# Exploring a minibinder for a YecA family protein

The target is a YecA family protein from Microbulbifer.

Target sequence: MSAKKMSFDDLANQIVAAGGKVGPSELHGFICGLLAAGSRPDAGRWQKEAGEFLGLEAVPAELNNDVQALAKKSLDDFSEKDFSFEPLLSDSDELAERGQTLCLWCEGFLHGFGIGKYTGELLPTSSEALKDMAEIAQLDAEGMENDSEQERQLFEVQEYVRMGALNIFVECNDAAQGDSAAASQKPAGPTLH

Starting binder: SRKLTEKELKRQEALVEIAIEHSEEPAEKRDEILELAEEGTFEGFYKANRIISKVFIRILIKR

Folding the sequences together gives this model.
């Protein structure tokens, strides 16, 4: 296990110790949703947004540092060409627990994307991904049983969520960069307009 | 859309294989999934994965 770590259990313990009300997967989804929308909070903004999301009036310094580290790792992973981005989910032997953390990740992502206030129009593939994540958040994960068919089905849905988040990130961050990066979107041409 | 890396292609193969071998999808959907996966691009993989996952989301949402 790479020390980058930010293991599910370590983050869960820190959140509980601080009195936070949401688990690691929902927090990671929230962070990723904010980043996907194009938001790049500074340290003070992360502290404010994480505190509000976790239900804390003051985020302890150690937890605030870990939120920022997780955000940096997530942004780096979103930016890698090889799909290195992974949602922070439980790897429990209990399929119901894995399913629940996927649902919670989707809830967090939708919340963070909304807070990120992306101002552009979404292409269908991204708007559909957001709607699908809302549907996934409604799964009855506690009813899932440890059988191989449900496990394969959940694995597919997990991969879809991962790819959907990447697609949204690329669209919302490339569109902003592409719009300001200039000529690559518009024919450079001889026009002076 | 960008070209998939070798690692990504292996991941795509595993997911598509799971869906096709363990799905009772109509032949039309299987053909569409395979066409999209053959593009070797992120967009193709993503669209194929969505088709597969929409079926499984409905199955996993039980009442």
């Amino acid at each position: 296990m790479s020390a980058k770590k930010m293991s599910f259990d370590d983050l869960a313990n820190q959140i509980v110790a601080a009195g936070g009300k949401v688990g690691p997967s929902e927090l990671h989804g929230f962070i990723c949703g904010l980043l996907a929308a194009g938001s790049r909070p500074d340290a003070g903004r992360w502290q404010k947004e994480a505190g509000e999301f976790l239900g804390l009036e003051a985020v302890p310094a150690e937890l605030n540092n870990d939120v920022q580290a997780l955000a940096k790792k997530s942004l780096d992973d979103f930016s890698e060409k090889d799909f290195s981005f992974e949602p922070l989910l439980s790897d429990s032997d209990e399929l119901a627990e894995r399913g629940q953390t996927l649902c919670l990740w989707c809830e967090g992502f939708l919340h963070g994307f909304g807070i990120g206030k992306y101002t552009g129009e979404l292409l269908p593939t991204s708007s559909e991904a957001l709607k699908d994540m809302a549907e996934i958040a409604q799964l009855d994960a506690e009813g899932m049983e440890n059988d191989s068919e449900q496990e394969r089905q959940l694995f597919e849905v997990q991969e879809y969520v991962r790819m959907g988040a990447l697609n949204i990130f690329v669209e919302c961050n490339d569109a902003a960069q592409g719009d300001s990066a200039a000529a690559s979107q518009k024919p450079a041409g001889p026009t002076l307009h | 859309s960008r070209k998939l890396t070798e690692k990504e292609l292996k991941r795509q193969e595993a997911l598509v294989e799971i869906a096709i071998e363990h799905s009772e999808e109509p032949a039309e959907k299987r053909d569409e999934i395979l066409e999209l996966a053959e593009e070797g691009t992120f967009e193709g993989f993503y669209k194929a994965n969505r088709i597969i996952s929409k079926v499984f989301i409905r199955i996993l949402i039980k009442r």

All structures and binding outcomes here are computed predictions, untested by experiment.

## Asparagine 49 to methionine, phenylalanine 56 to tyrosine

What do these mutations in the binder's third helix do?

Result: They are expected to enhance affinity, and this variant becomes the parent sequence, the base for further mutations. Asn49 hydrogen-bonds to the backbone of target Tyr160, whereas Met49 lies against target Glu156 and Met163, perhaps suiting that partly nonpolar surface. Binder Tyr56 keeps the old ring's contacts with target Gln153 and Glu156. Either mutation could be responsible.

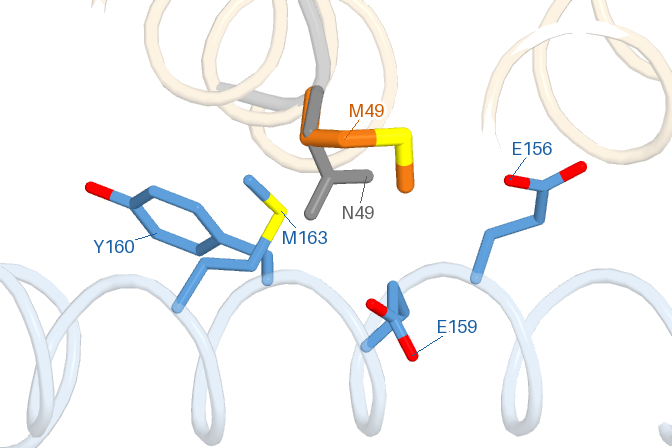
Asparagine 49 to methionine, with the old side chain gray, the new one orange, and target Glu156, Glu159, Tyr160 and Met163 blue. The close-ups each come from a single predicted structure, whose polar contacts are dashed; a bond that most other predictions lack is treated as absent in the text.

## Arginine 11 to histidine, serine 53 to proline

How does changing the first and third helices together play out?

Result: Binding is far less likely, by the model, and the parent sequence stays. Binder Arg11 forms a salt bridge with target Glu159, and Ser53 hydrogen-bonds to the backbone of target Glu156. The variant cannot be placed reliably on the target; lost charge and a proline-distorted helix are both plausible causes.

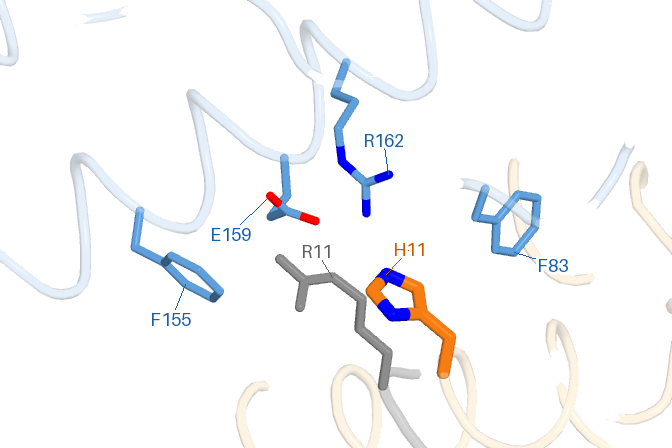
Arginine 11 to histidine, with target Phe83, Phe155, Glu159 and Arg162.

## Leucine 15 to methionine, alanine 19 to leucine

What follows from two nonpolar swaps in the first helix?

Result: The pair is expected to reduce affinity sharply and is dropped. Leu15 touches target Phe155 and Glu159, while Met15 meets Glu156 instead. Ala19 grazes target Glu156, but Leu19 finds no stable partner. Binder Met49 and Ile52 also lose that glutamate, suggesting disturbed packing.

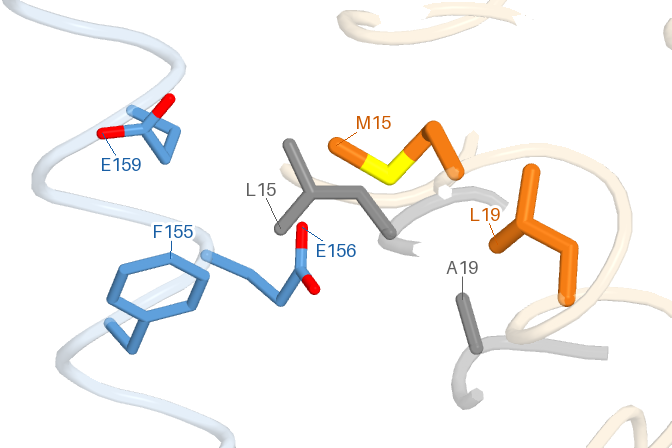
Leucine 15 to methionine and alanine 19 to leucine, with target Phe155, Glu156 and Glu159.

## Tyrosine 56 to methionine, isoleucine 61 to leucine

Does side-chain shape matter in the third helix and its trailing loop?

Result: This variant is much less likely to bind, by the model, and is discarded. Position 56 still touches target Gln153 and Glu156, and position 61 target Leu139, so the direct contacts explain little. Elsewhere, binder Lys54 loses its salt bridge to target Glu135.

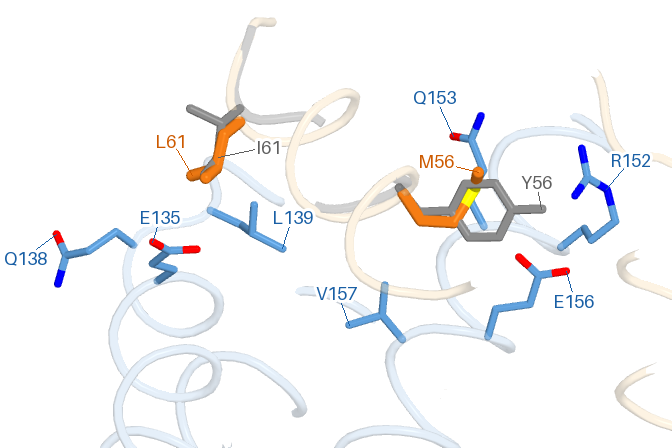
Tyrosine 56 to methionine and isoleucine 61 to leucine, with target Leu139, Gln153 and Glu156.

## Threonine 5 to serine, phenylalanine 45 to tyrosine

What if the opening loop loses a methyl group and the third helix gains a hydroxyl?

Result: Enhanced affinity is expected, and both mutations join the parent sequence. Position 5 stays peripheral, and Tyr45 only brushes target Met163, where Phe45 rests on both Phe83 and Met163. Binder Arg2 and Leu4 now reach target Phe83, so the benefit may be indirect.

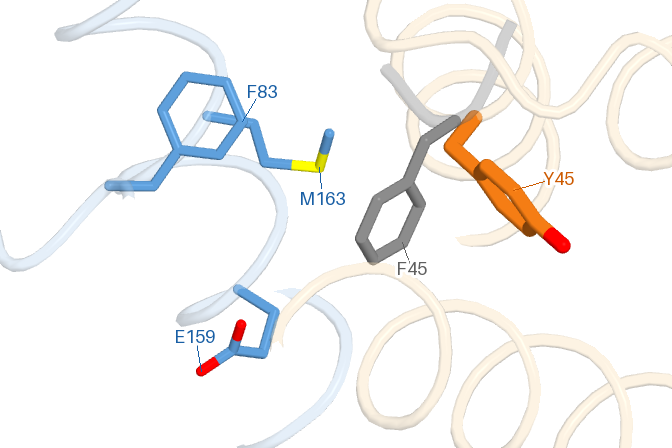
Phenylalanine 45 to tyrosine, with target Phe83, Glu159 and Met163.

## Glutamate 8 to asparagine

How does a neutral amide compare with an acid in the first helix?

Result: It is expected to reduce affinity, so Glu8 stays. Glu8 touches target Phe83 and forms a salt bridge with Arg162. Asn8 instead hydrogen-bonds to target Arg162 and the Asp82 backbone, apparently a poor trade despite removing a like charge near target Glu159.

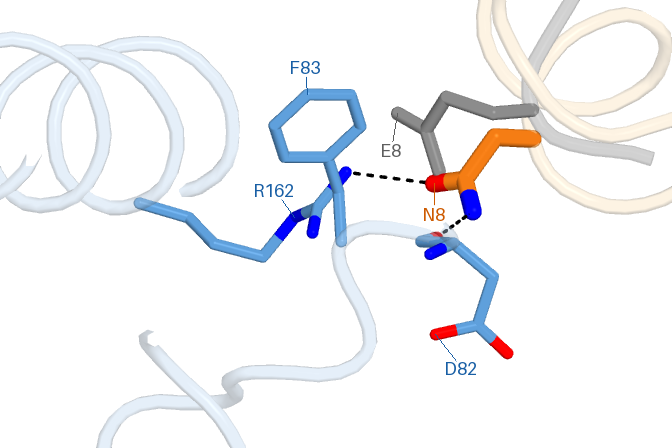
Glutamate 8 to asparagine, with target Asp82, Phe83 and Arg162.

## Arginine 2 to tyrosine, glutamate 8 to arginine

What happens when the charges near the binder's start are rearranged?

Result: By the model, binding becomes far less likely, and neither mutation is kept. Arg2 touches target Phe83 and Val170, while Tyr2 merely grazes Val170. Arg8 retains target Phe83 but probably repels Arg162, the partner of binder Glu8.

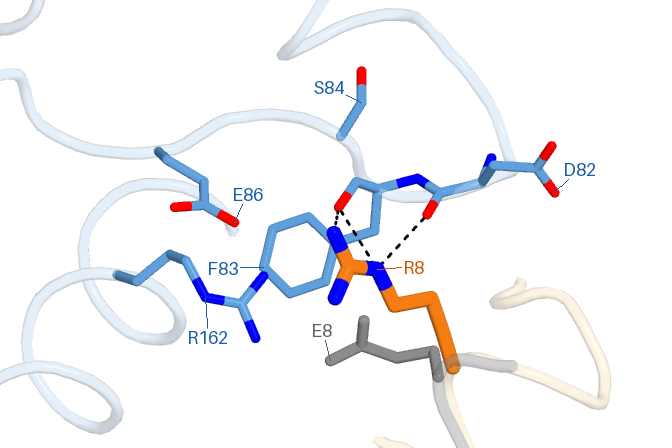
Glutamate 8 to arginine, with target Asp82, Phe83, Glu86 and Arg162.

## Tyrosine 46 to leucine, tyrosine 56 to leucine

How do leucines fare in place of two third-helix rings?

Result: They are expected to reduce affinity and are set aside. Leu46 keeps most of the ring's contacts but loses target Gly164 and a hydrogen bond to the Thr125 backbone. Leu56 exchanges target Glu156 for Val157. The missing hydrogen bond may matter, though its effect is not isolated.

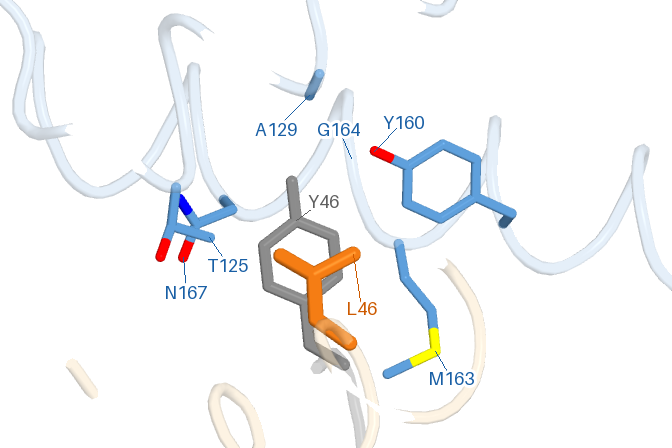
Tyrosine 46 to leucine, with target Thr125, Tyr160, Met163, Gly164 and Asn167.

## Phenylalanine 42 to tyrosine, tyrosine 56 to arginine

What does a more polar third helix bring?

Result: A large reduction in affinity is expected, leaving the parent sequence unchanged. Tyr42 trades packing against target Leu166 and Asn167 for a hydrogen bond to the Asn167 backbone, and Arg56 adds a salt bridge to target Glu156. These bonds may not repay the cost of stripping water from polar groups.

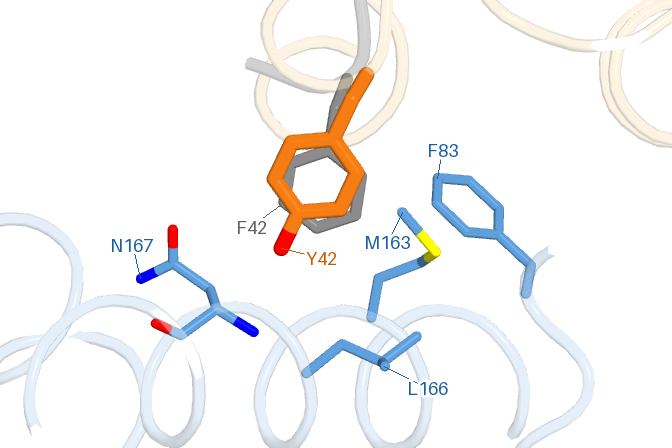
Phenylalanine 42 to tyrosine, with target Phe83, Met163, Leu166 and Asn167.

## Serine 53 to alanine

Does this hydroxyl in the third helix matter?

Result: Predicted affinity is about the same, and Ser53 stays. Ala53 loses the hydrogen bond to the backbone of target Glu156 but still touches Val157 and Tyr160, suggesting that the bond contributes little.

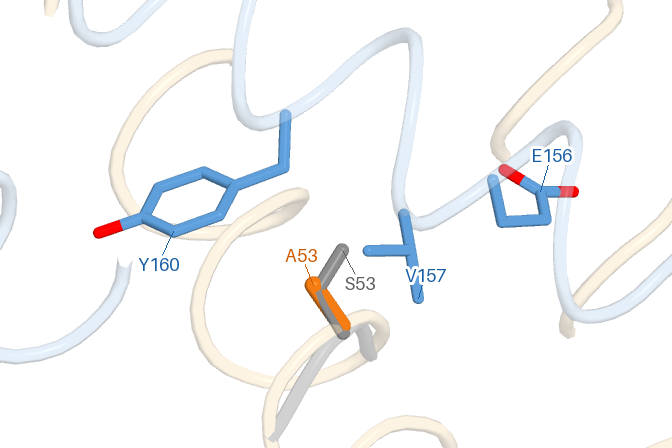
Serine 53 to alanine, with target Glu156, Val157 and Tyr160.

## Tyrosine 56 to alanine

What about alanine one turn farther along?

Result: This variant is more likely to bind, by the model, and becomes the parent sequence. Ala56 keeps target Gln153 and releases Glu156. Binder Ile59 gains target Gln153, and Leu60 shifts from target Met144 to Leu139, so removing the ring may let the helix end settle better.

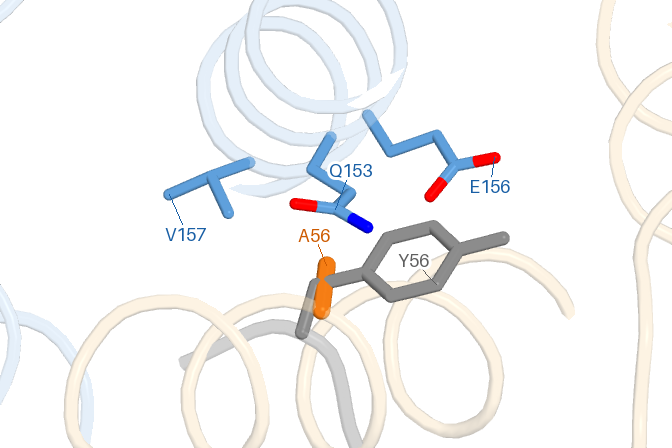
Tyrosine 56 to alanine, with target Gln153, Glu156 and Val157.

## Phenylalanine 42 to leucine, arginine 63 to lysine

What comes of smaller side chains in the third helix and at the chain's end?

Result: Binding is about as likely as before, by the model, and neither mutation is adopted. Leu42 stays on the same nonpolar patch, exchanging target Met163 for Val170. Lys63 lacks the contacts Arg63 makes with target Asp140, Met144 and Gln150. The effects may be small or may cancel.

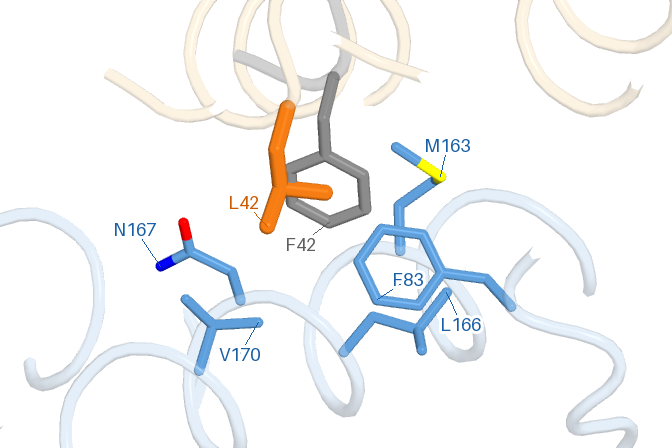
Phenylalanine 42 to leucine, with target Phe83, Met163, Leu166 and Val170.

## Serine 5 to tyrosine, glutamate 8 to tyrosine

How does the target receive two rings near the binder's start?

Result: They are expected to reduce affinity greatly and are dropped. Tyr5 skims target Pro190 rather than Asp82, while Tyr8 keeps target Phe83 but loses Asp82. Binder Arg2 and Leu4 leave target Phe83, and Arg11 loses its salt bridge to target Glu86, as though the bulk displaces this end.

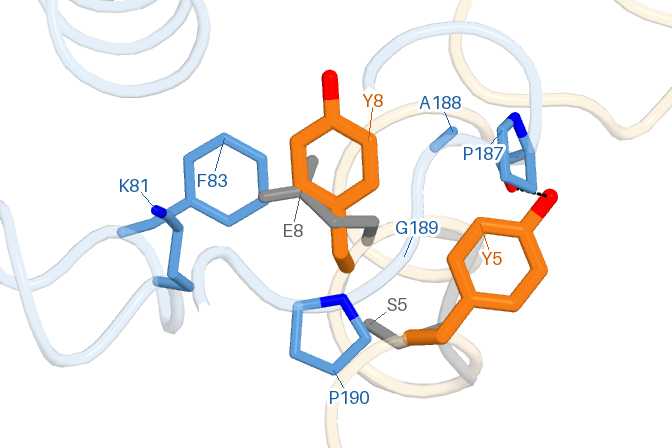
Serine 5 to tyrosine and glutamate 8 to tyrosine, with the old binder overlaid on the new pose near target Lys81, Phe83 and Pro190.

## Histidine 22 to asparagine, tyrosine 45 to phenylalanine

What if a first-helix mutation accompanies a return to Phe45?

Result: Little change in affinity is expected, so the parent sequence stands. Asn22, like His22, touches target Arg152. In the current parent, Tyr45 hydrogen-bonds to target Glu159; Phe45 cannot, but new contacts from binder Gln12 and Met49 to target Met163 may compensate.

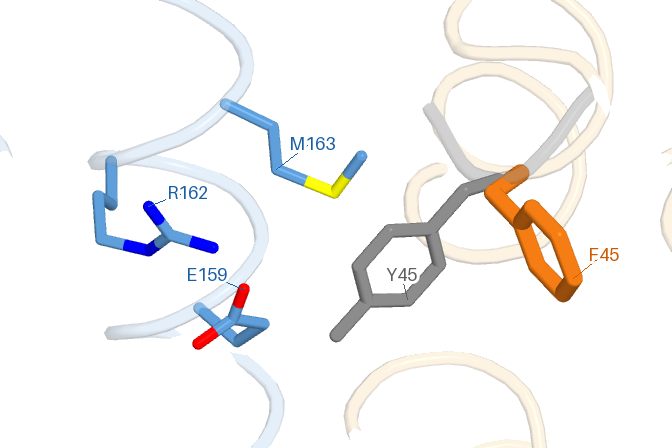
Tyrosine 45 to phenylalanine, with target Glu159, Arg162 and Met163.

## Phenylalanine 42 to leucine, isoleucine 59 to phenylalanine

What happens when one end of the third helix loses a ring and the other gains one?

Result: The pair is expected to enhance affinity and enters the parent sequence. Leu42 trades target Asn167 for nonpolar Val170, while Phe59, like Ile59, rests on target Gln153. Binder Tyr46 gains a hydrogen bond to target Glu128. The earlier neutral Leu42 variant hints at a role for Phe59, but neither mutation is tested alone.

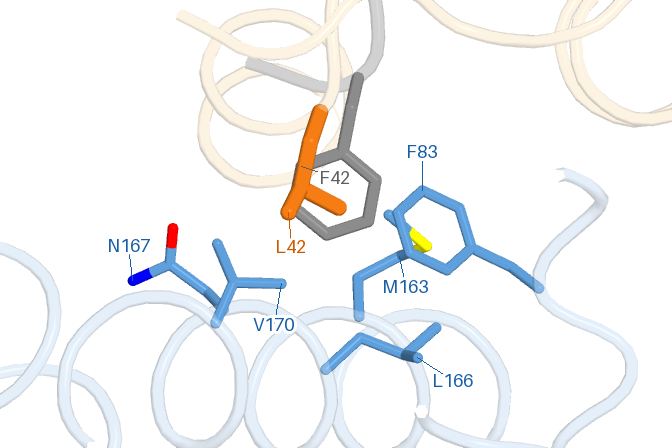
Phenylalanine 42 to leucine, with target Phe83, Met163, Leu166, Asn167 and Val170.

## Lysine 47 to leucine, arginine 50 to lysine

How does the third helix respond to replacing two basic residues?

Result: The variant is less likely to bind, by the model, and is not kept. Position 47 only grazes target Thr125 either way. Lys50 preserves the salt bridges to target Glu128 and Asp132 but loses packing against Glu128, so arginine's broad tip may offer more than charge.

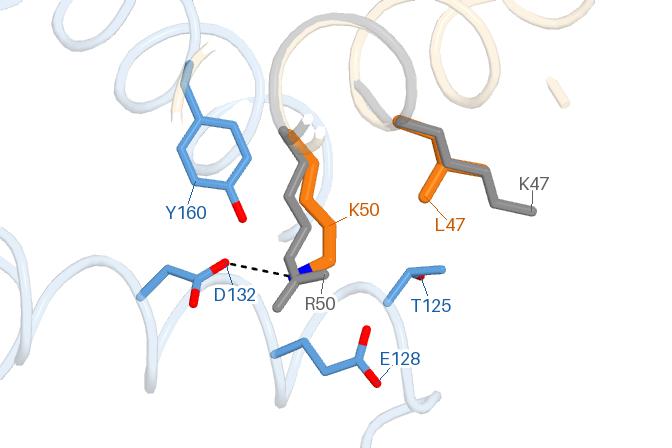
Lysine 47 to leucine and arginine 50 to lysine, with target Thr125, Glu128, Asp132 and Tyr160.

## Histidine 22 to aspartate, alanine 56 to tyrosine

What does an acid in the first helix do alongside a restored Tyr56?

Result: Together they are expected to reduce affinity steeply, and both are rejected. Despite its opposite charge, Asp22 has less contact with target Arg152 than His22 does. Tyr56 hydrogen-bonds to that arginine and regains target Glu156, but it reverses an earlier favorable mutation, which probably explains part of the loss.

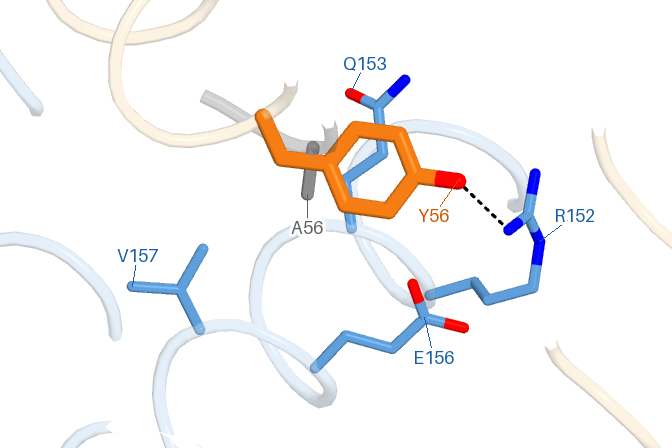
Alanine 56 to tyrosine, with target Arg152, Gln153, Glu156 and Val157.

## Arginine 50 to methionine

How does a long, uncharged side chain perform at this third-helix position?

Result: Binding is far less likely, by the model, so Arg50 stays. Met50 touches target Thr125, Glu128 and Tyr160 but cannot form the salt bridges to Glu128 and Asp132. This single mutation suggests that the acidic patch needs a positive partner.

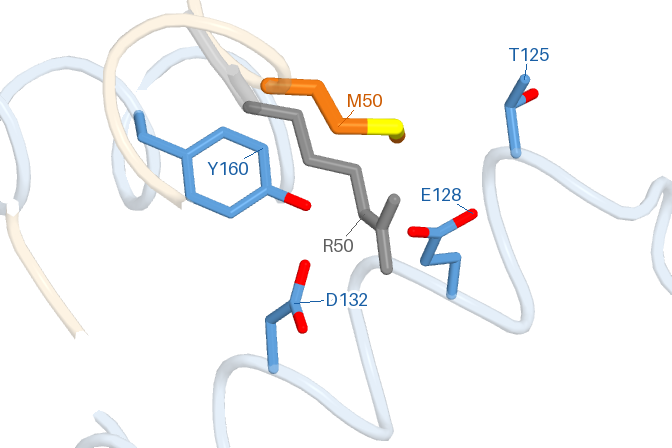
Arginine 50 to methionine, with target Thr125, Glu128, Asp132 and Tyr160.

## What the predictions favor

The best design is expected to enhance affinity greatly over the start. It carries threonine 5 to serine, phenylalanine 42 to leucine, phenylalanine 45 to tyrosine, asparagine 49 to methionine, phenylalanine 56 to alanine and isoleucine 59 to phenylalanine.

Final binder: SRKLSEKELKRQEALVEIAIEHSEEPAEKRDEILELAEEGTLEGYYKAMRIISKVAIRFLIKR

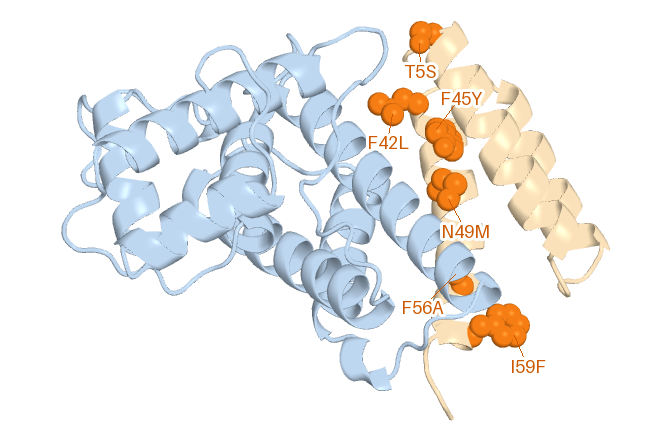
The final complex, with the target pale blue, the binder pale orange and side chains that differ from the start as orange spheres.

The binder's third helix carries most of the interface. The predictions favor leucine or phenylalanine at position 42 against target Phe83 and Leu166, Tyr45 beside target Glu159, and Tyr46 and Met49 around target Tyr160. The clearest preferences, from single mutations, are a positive Arg50 facing target Glu128 and Asp132, and a small Ala56 beside target Gln153. Position 53 accepts serine or alanine, and nonpolar residues, including Phe59, complete this end.

In the first helix, the predictions favor keeping acidic Glu8 near target Phe83, basic Arg11 between target Glu86 and Glu159, and Leu15 against target Phe155. They argue against removing the charge at binder position 8 or 50. Less certainly, because these mutations come in pairs, they disfavor proline at 53, tyrosines at 5 and 8, aspartate at 22 and a hydroxyl at 42.